The target's only cysteine sits in a loop, just ahead of a helix bearing methionines and lysines. This target is a UPF0033 domain-containing protein from Sutterellaceae, possibly just one domain of it, and the binder is an antibody Fv.

Target: MEDLTVNSEIDTKGTKCPMPMLKTKKALAKMLSGEVLRILATDPHAEIDLKQFAQQTGHEFISSNLEDGVYVILMRRK

Starting design: VH: QVQLQESGPGLVKPSETLSLTCTVSGGSIISSFYELTWIRQSPGKGLEWIGHIVGPEETFYNPSLKSRLTISIDTSKTQFSLKLSSVTAADTAIYYCVRLDAFEITYIWGQGTMVTVSS VL: DIQMTQSPSSLSASVGDRVTITCQASQDYPDYFNWYQQKPGKAPKLLIYDADSLQTGVPSRFSGSGSGTDFTFTISSLQPEDIATYFCQHESSEPIAFGGGTKVEIK

All structures and binding effects here are computed, and none has been checked by experiment. Heavy- and light-chain residues carry H: and L: and are numbered sequentially along each chain; target residues have no prefix. The baseline is the best design so far.

## Step 1: three loops

Problem: The starting design has no reliable pose, so its contacts are unknown. The budget covers only gains in predicted binding. Does H:p.Phe33Tyr + H:p.Thr59Ile + L:p.Asp31Ala qualify?

Solution: It doesn't; predicted binding goes down. The pose stays uncertain, leaving no contacts to explain why.

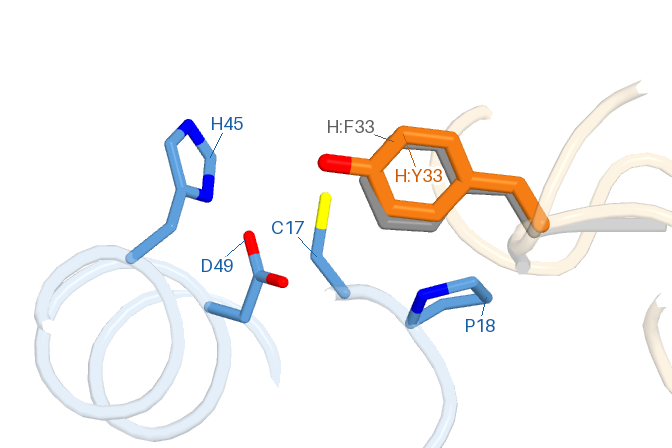
H:p.Phe33Tyr near Cys17, Pro18, His45 and Asp49, with the old binder laid onto the new pose (old side chain gray, new orange, target blue). Dashes in these pictures mark polar contacts in a single prediction; the text counts only contacts that most of the models share.

## Step 2: light position 32

Problem: L:Tyr32, in CDR-L1, has no dependable contacts. Does L:p.Tyr32Met undermine the baseline?

Solution: No, it improves on it in the prediction and is kept. Methionine settles against Met19 and Leu22. A flexible, nonpolar chain probably fits this greasy helix surface better than a rigid ring.

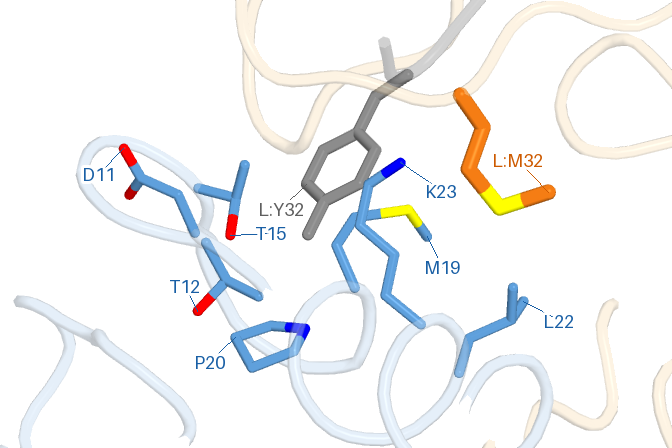
L:p.Tyr32Met near Met19, Leu22 and Lys23.

## Step 3: both first loops

Problem: H:Glu35 rests against Pro18, and L:Met32 against Met19 and Leu22. Is H:p.Glu35Met + L:p.Met32Leu a weaker or stronger partner?

Solution: Stronger, the model suggests, and both edits stay. H:Met35 reaches Pro18 and Met19, while L:Leu32 meets Thr15, Met19 and Lys23. Removing a charge from a nonpolar patch may help, though neither edit is tested alone.

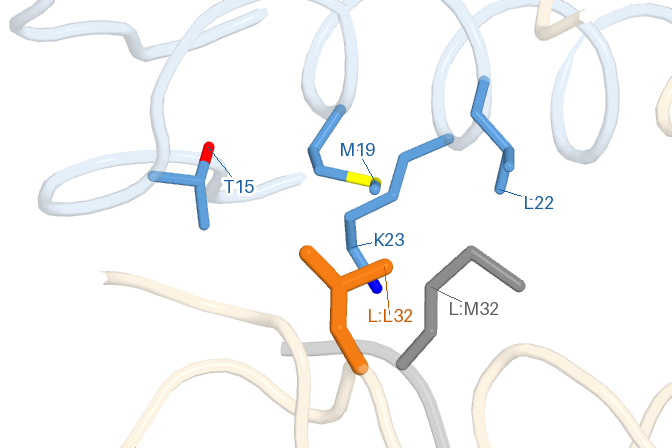
L:p.Met32Leu near Thr15, Met19, Leu22 and Lys23.

## Step 4: across both chains

Problem: H:Phe33 touches Met21, Asp49, Gln52 and Gln56, and H:Ile105 touches Leu22 and Lys25. L:Asp50 forms salt bridges with Lys23 and Lys26. Does H:p.Phe33Arg + H:p.Ile105Thr + L:p.Asp50Gly earn a place in the budget?

Solution: It does; predicted binding rises sharply, and all three carry forward. H:Thr105 hydrogen-bonds to Lys25, while H:Arg33 and L:Gly50 only graze the target. Elsewhere, H:Ser32 gains Cys17 and His45, and H:Glu58 pairs with Lys16. The binder may be seating itself better overall, but no single edit can be credited.

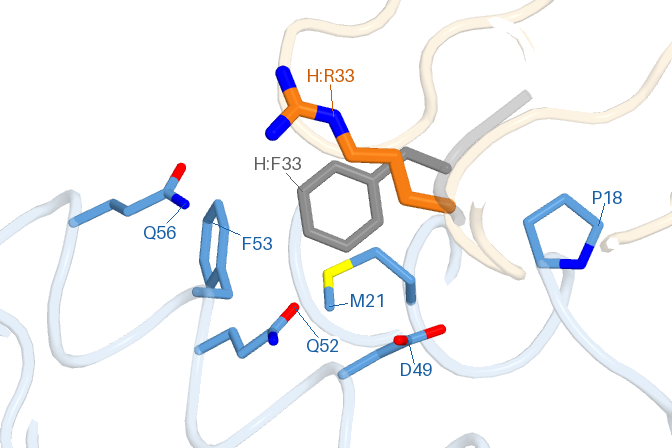
H:p.Phe33Arg near Pro18, Met21, Asp49 and Gln56.

## Step 5: a ring in CDR-L1

Problem: L:Leu32 lies against Met19, Leu22 and Lys23. Does L:p.Leu32Tyr undercut what the baseline does well?

Solution: Yes, predicted binding falls. Tyrosine keeps Met19 and Leu22 but loses Lys23, and the backbone hydrogen bond from H:Ala102 to Lys25 disappears. The ring may nudge the heavy chain out of place.

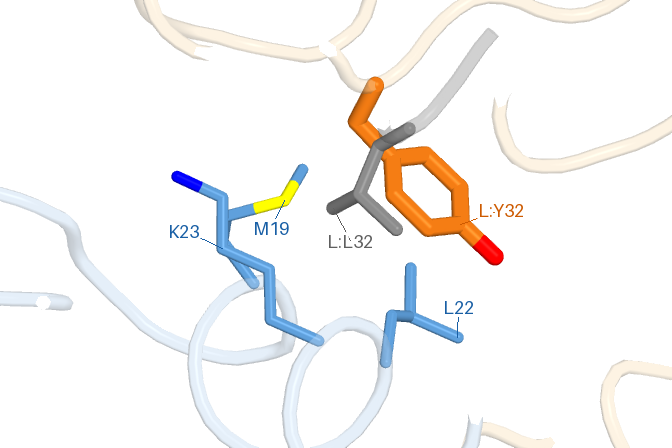
L:p.Leu32Tyr near Met19, Leu22 and Lys23.

## Step 6: two aromatics

Problem: H:Val54 touches Cys17 and Pro18. H:Phe103, in CDR-H3, nestles among Met21, Asp49, Gln52, Phe53 and Gln56, its backbone bonded to Lys25. Is H:p.Val54Phe + H:p.Phe103Trp weaker or stronger?

Solution: Much weaker, by prediction. Both rings keep most of the old contacts, but H:Trp103 loses Asp49, H:Ser32 loses His45 and H:Ala102 loses its Lys25 bond. Either may be too bulky for a snug site.

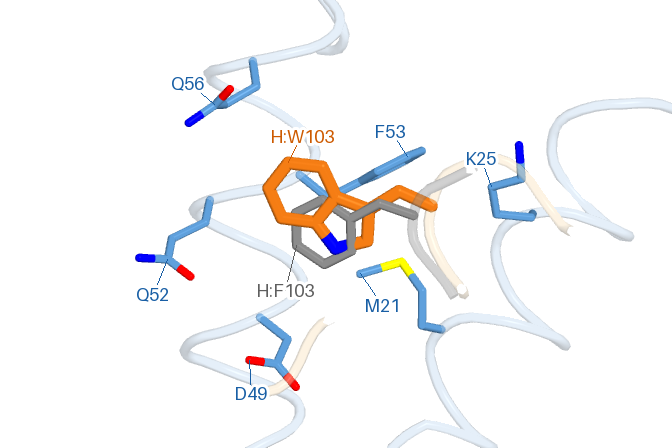
H:p.Phe103Trp near Met21, Lys25, Asp49 and Phe53.

## Step 7: around Leu22

Problem: H:Tyr107 brushes Leu22, L:Leu32 covers Met19, Leu22 and Lys23, and L:Ser92 skims Thr15, Met19 and Lys23. Does H:p.Tyr107Asn + L:p.Leu32Tyr + L:p.Ser92Asp merit the budget?

Solution: It doesn't; predicted binding drops steeply, and the pose becomes unreliable. L:Tyr32 already hurts on its own, but the other edits' share is unknown.

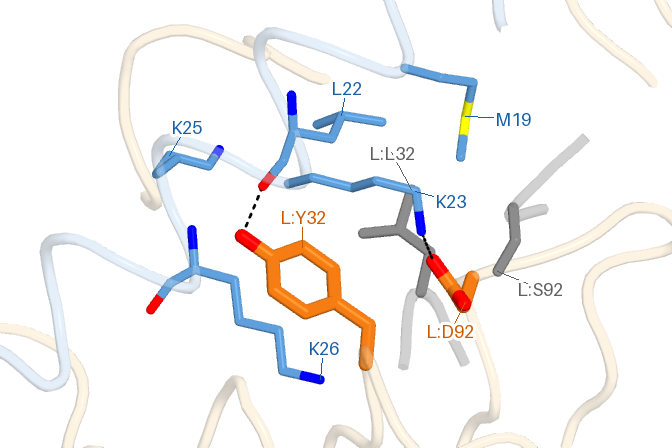
L:p.Leu32Tyr + L:p.Ser92Asp near Met19, Leu22 and Lys23.

## Step 8: CDR-H3 and CDR-L1

Problem: H:Phe103 sits between Met21 and the Asp49–Gln56 helix, and L:Leu32 on Met19, Leu22 and Lys23. Does H:p.Phe103Met + L:p.Leu32Tyr undermine the baseline?

Solution: Yes, severely, in the model. L:Tyr32 holds the same partners, but H:Met103 gives up Asp49, Gln52 and the Lys25 bond. The setback exceeds that of tyrosine alone, suggesting that methionine cannot replace the broad phenyl ring.

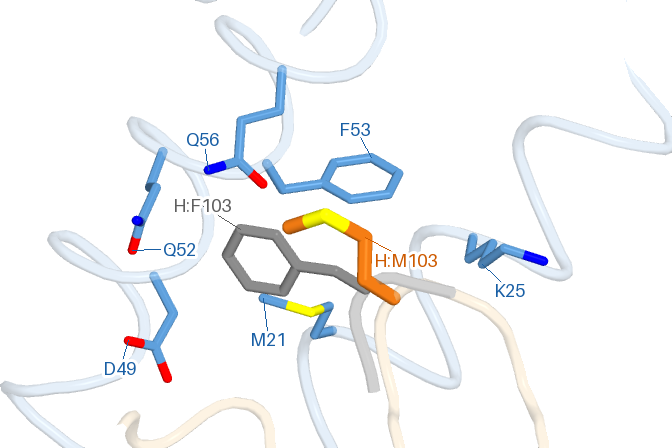
H:p.Phe103Met near Met21, Asp49, Gln52 and Phe53.

## Step 9: an acid in CDR-L1

Problem: L:Leu32 touches Lys23 as well as Met19 and Leu22. Does L:p.Leu32Glu make a weaker or stronger partner?

Solution: Far weaker, the prediction says. Glutamate forms a salt bridge with Lys23 but abandons both nonpolar residues. An exposed ion pair, competing with water, probably cannot repay that lost hydrophobic contact.

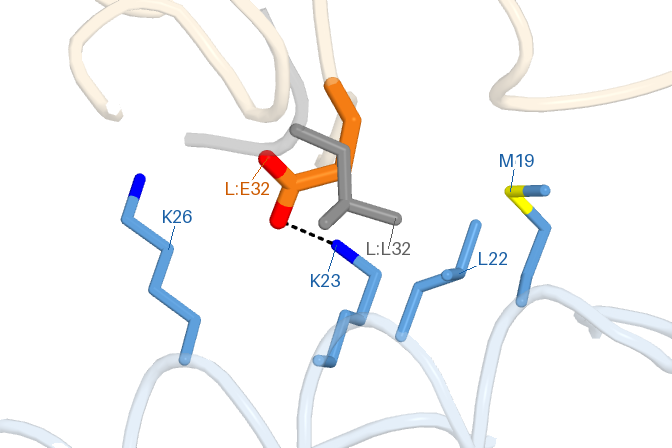
L:p.Leu32Glu near Met19, Leu22 and Lys23.

## Step 10: CDR-L2 and CDR-L3

Problem: L:Gly50 just reaches Lys26, and L:Ser92 lightly touches Thr15, Met19 and Lys23. On a budget reserved for improvements, does L:p.Gly50Ala + L:p.Ser92Arg qualify?

Solution: It doesn't; predicted binding falls a long way. L:Ala50 contacts Lys26 and makes a backbone bond to it, and L:Arg92 meets Thr15, but heavy-chain contacts with Pro18 and Leu22 are lost. Positive charge near Lys23 or crowding at Lys26 could be responsible.

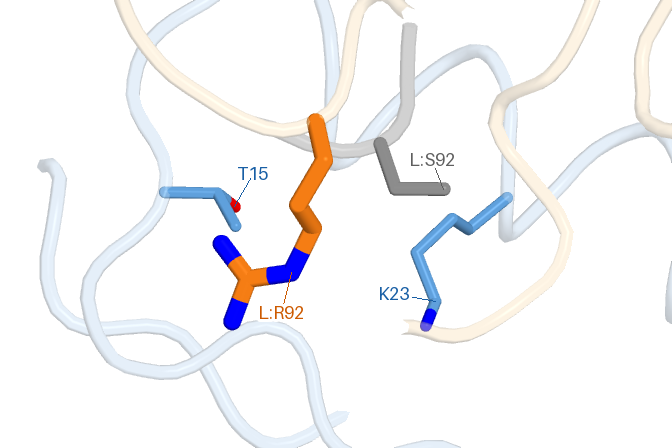
L:p.Ser92Arg near Thr15 and Lys23.

## Step 11: light position 92

Problem: L:Ser92 has only glancing contact with Thr15, Met19 and Lys23. Does L:p.Ser92Ala erode the baseline's performance?

Solution: Yes, heavily, according to the model. Alanine still skims Thr15 and Met19 but no longer Lys23, while H:Met35 gains Met19. Such small shifts do not explain so large a loss.

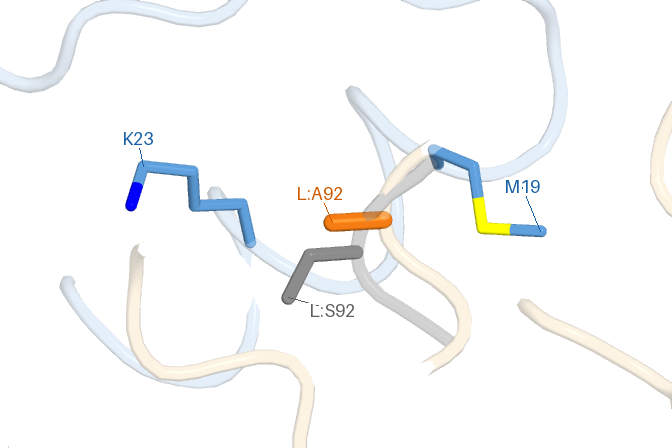
L:p.Ser92Ala near Met19 and Lys23.

## Step 12: two aspartates

Problem: H:Glu58 forms a salt bridge with Lys16 but lies near the like-charged Asp43, and L:Ser92 grazes Thr15, Met19 and Lys23. Is H:p.Glu58Asp + L:p.Ser92Asp weaker or stronger?

Solution: Stronger, as modelled, and it becomes the baseline. H:Asp58 loses Lys16 and remains near Asp43, while L:Asp92 forms a salt bridge with Lys23. That bridge, made without giving up L:Leu32, is a plausible reason, though the edits are not separated.

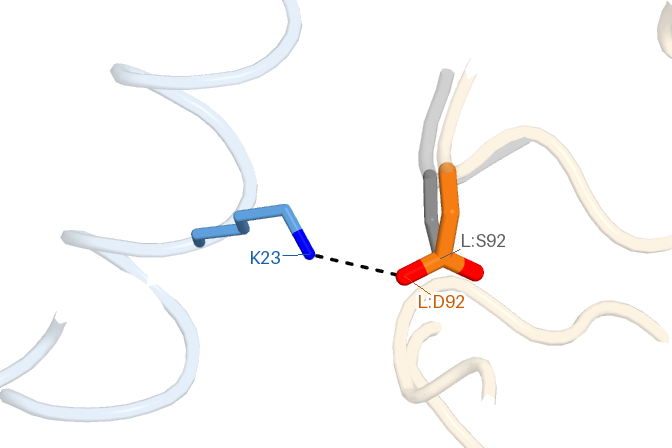
L:p.Ser92Asp near Lys23.

## Step 13: heavy position 32

Problem: H:Ser32 fits against Cys17 and His45 and hydrogen-bonds to Asp49. Is H:p.Ser32Arg worth the budget?

Solution: It isn't; predicted binding declines. Arginine forms a salt bridge with Asp49 but leaves Cys17, and both H:Ala102 and H:Phe103 lose their backbone bonds to Lys25. The long side chain seems to displace CDR-H3.

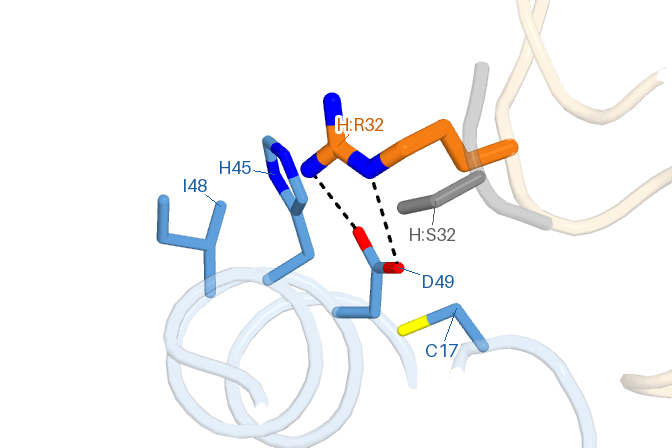
H:p.Ser32Arg near Cys17, His45 and Asp49.

## Step 14: three light-chain loops

Problem: L:Leu32 covers Met19, Leu22 and Lys23, L:Gly50 makes a backbone bond to Lys26, and L:Glu91 brushes Met19 and Leu22. Does L:p.Leu32Tyr + L:p.Gly50Thr + L:p.Glu91Met undermine the baseline?

Solution: Yes, greatly, in the prediction. L:Thr50 presses on Lys26 and L:Met91 on Met19, but L:Tyr32 loses Lys23 and L:Asp31 loses its Lys26 bond. The combined bulk may shift the light chain along the helix.

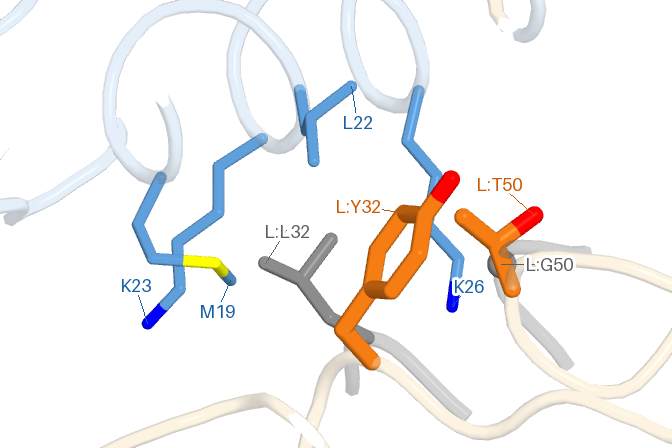
L:p.Leu32Tyr + L:p.Gly50Thr near Met19, Leu22, Lys23 and Lys26.

## Step 15: tyrosine in a new setting

Problem: L:Leu32 still touches Met19, Leu22 and Lys23, now with L:Asp92 nearby. Is L:p.Leu32Tyr a weaker or stronger partner here?

Solution: Weaker, the model indicates. Tyrosine keeps all three contacts, but neighboring L:Asp31 loses its salt bridge with Lys23. Again the ring appears to disturb other residues' contacts.

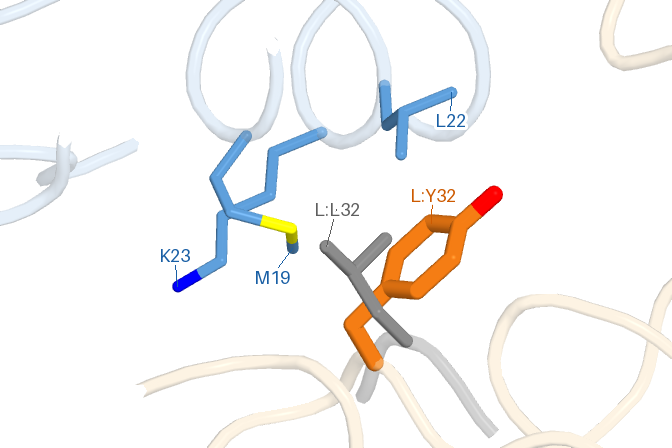
L:p.Leu32Tyr near Met19, Leu22 and Lys23.

## Step 16: one heavy edit, two light

Problem: H:Phe103 spans Met21 and the Asp49–Gln56 helix, L:Leu32 covers Met19, Leu22 and Lys23, and L:Ala51 skims Lys26. Does H:p.Phe103Ala + L:p.Leu32Met + L:p.Ala51Arg make the budget?

Solution: It doesn't; predicted binding goes down. H:Ala103 only grazes Met21, Lys25 and Phe53, L:Met32 loses Met19, and L:Arg51 finds no lasting partner. Lost nonpolar contact is a likely cause, though it cannot be pinned on one edit.

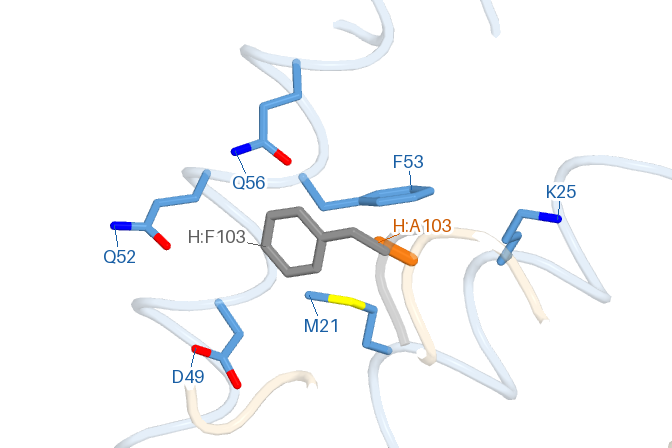
H:p.Phe103Ala near Met21, Lys25 and Phe53.

## Step 17: two small residues

Problem: H:Ala102 tucks against Pro18, Met21 and Leu22 with a backbone bond to Lys25, and L:Gly50 bonds to Lys26. Does H:p.Ala102Met + L:p.Gly50Trp compromise the baseline?

Solution: Yes, and the predicted loss is large. H:Met102 keeps the same partners, while L:Trp50 leans on Lys25 and Lys26 without the backbone bond. H:Ser32 loses Cys17 and His45, hinting that the added bulk tilts the binder.

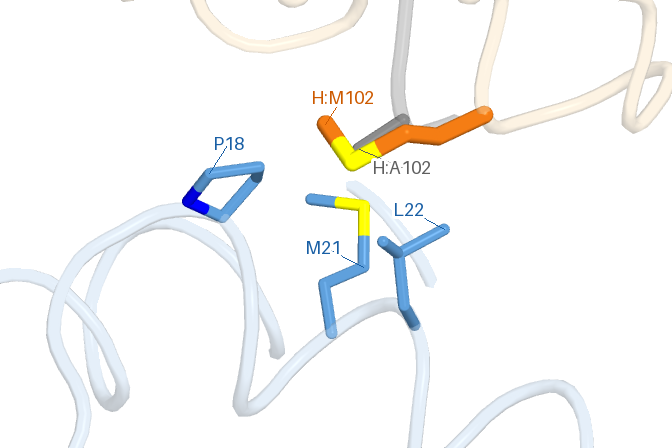
H:p.Ala102Met near Pro18, Met21 and Leu22.

## Step 18: a base in CDR-L1

Problem: L:Leu32 rests on Met19, Leu22 and Lys23. Is L:p.Leu32Arg weaker or stronger?

Solution: Much weaker, as computed. Arginine retains only Leu22, and L:Asp31 loses its Lys26 bond, although L:Asp52 gains a salt bridge there. Positive charge probably suits neither the nonpolar patch nor the surrounding lysines.

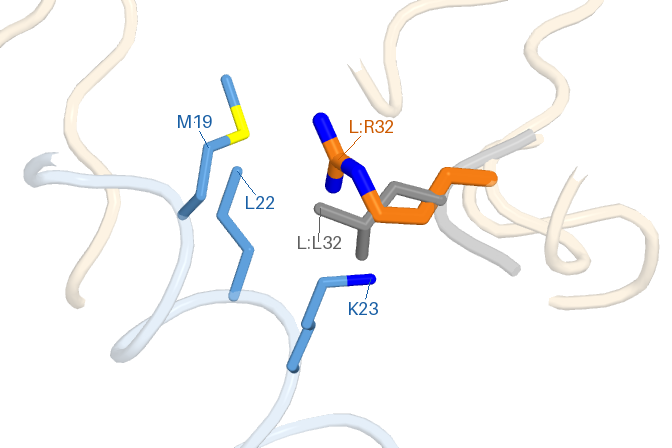
L:p.Leu32Arg near Met19, Leu22 and Lys23.

## What the target wants

The best design is the baseline from step 12, which carries the edits of steps 2, 3, 4 and 12. It has a confident modelled interface and is predicted to bind far better than the start.

Final design: VH: QVQLQESGPGLVKPSETLSLTCTVSGGSIISSRYMLTWIRQSPGKGLEWIGHIVGPEDTFYNPSLKSRLTISIDTSKTQFSLKLSSVTAADTAIYYCVRLDAFETTYIWGQGTMVTVSS VL: DIQMTQSPSSLSASVGDRVTITCQASQDYPDLFNWYQQKPGKAPKLLIYGADSLQTGVPSRFSGSGSGTDFTFTISSLQPEDIATYFCQHEDSEPIAFGGGTKVEIK

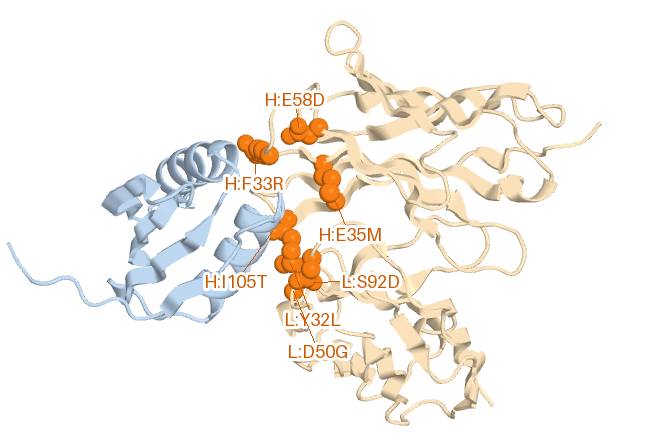
The final complex, with the target pale blue, the binder pale orange and side chains that differ from the start as orange spheres.

The predictions favor closely fitting nonpolar residues over Pro18, Met19, Met21 and Leu22. L:Leu32 has the most direct support, outdoing tyrosine, glutamate and arginine in single edits. H:Met35, H:Val54, H:Leu100 and H:Ala102 complete the cover, and H:Phe103 bridges Met21 and the helix carrying Phe53. Every variant replacing that phenylalanine fares worse, though always alongside other edits.

Around this core, the models favor small polar residues and acids. H:Ser32 bonds to Asp49, and H:Thr105 and the CDR-H3 backbone hold Lys25. L:Asp31 and L:Asp92 pair with Lys23, L:Asp52 pairs with Lys30, and the L:Gly50 backbone meets Lys26.

The predictions disfavor a ring or a charge at light position 32, arginine facing the lysines, and salt bridges bought at the cost of core contacts. They also disfavor extra bulk at heavy position 32 and, judging only from combined edits, at heavy positions 54 and 102 and light position 50.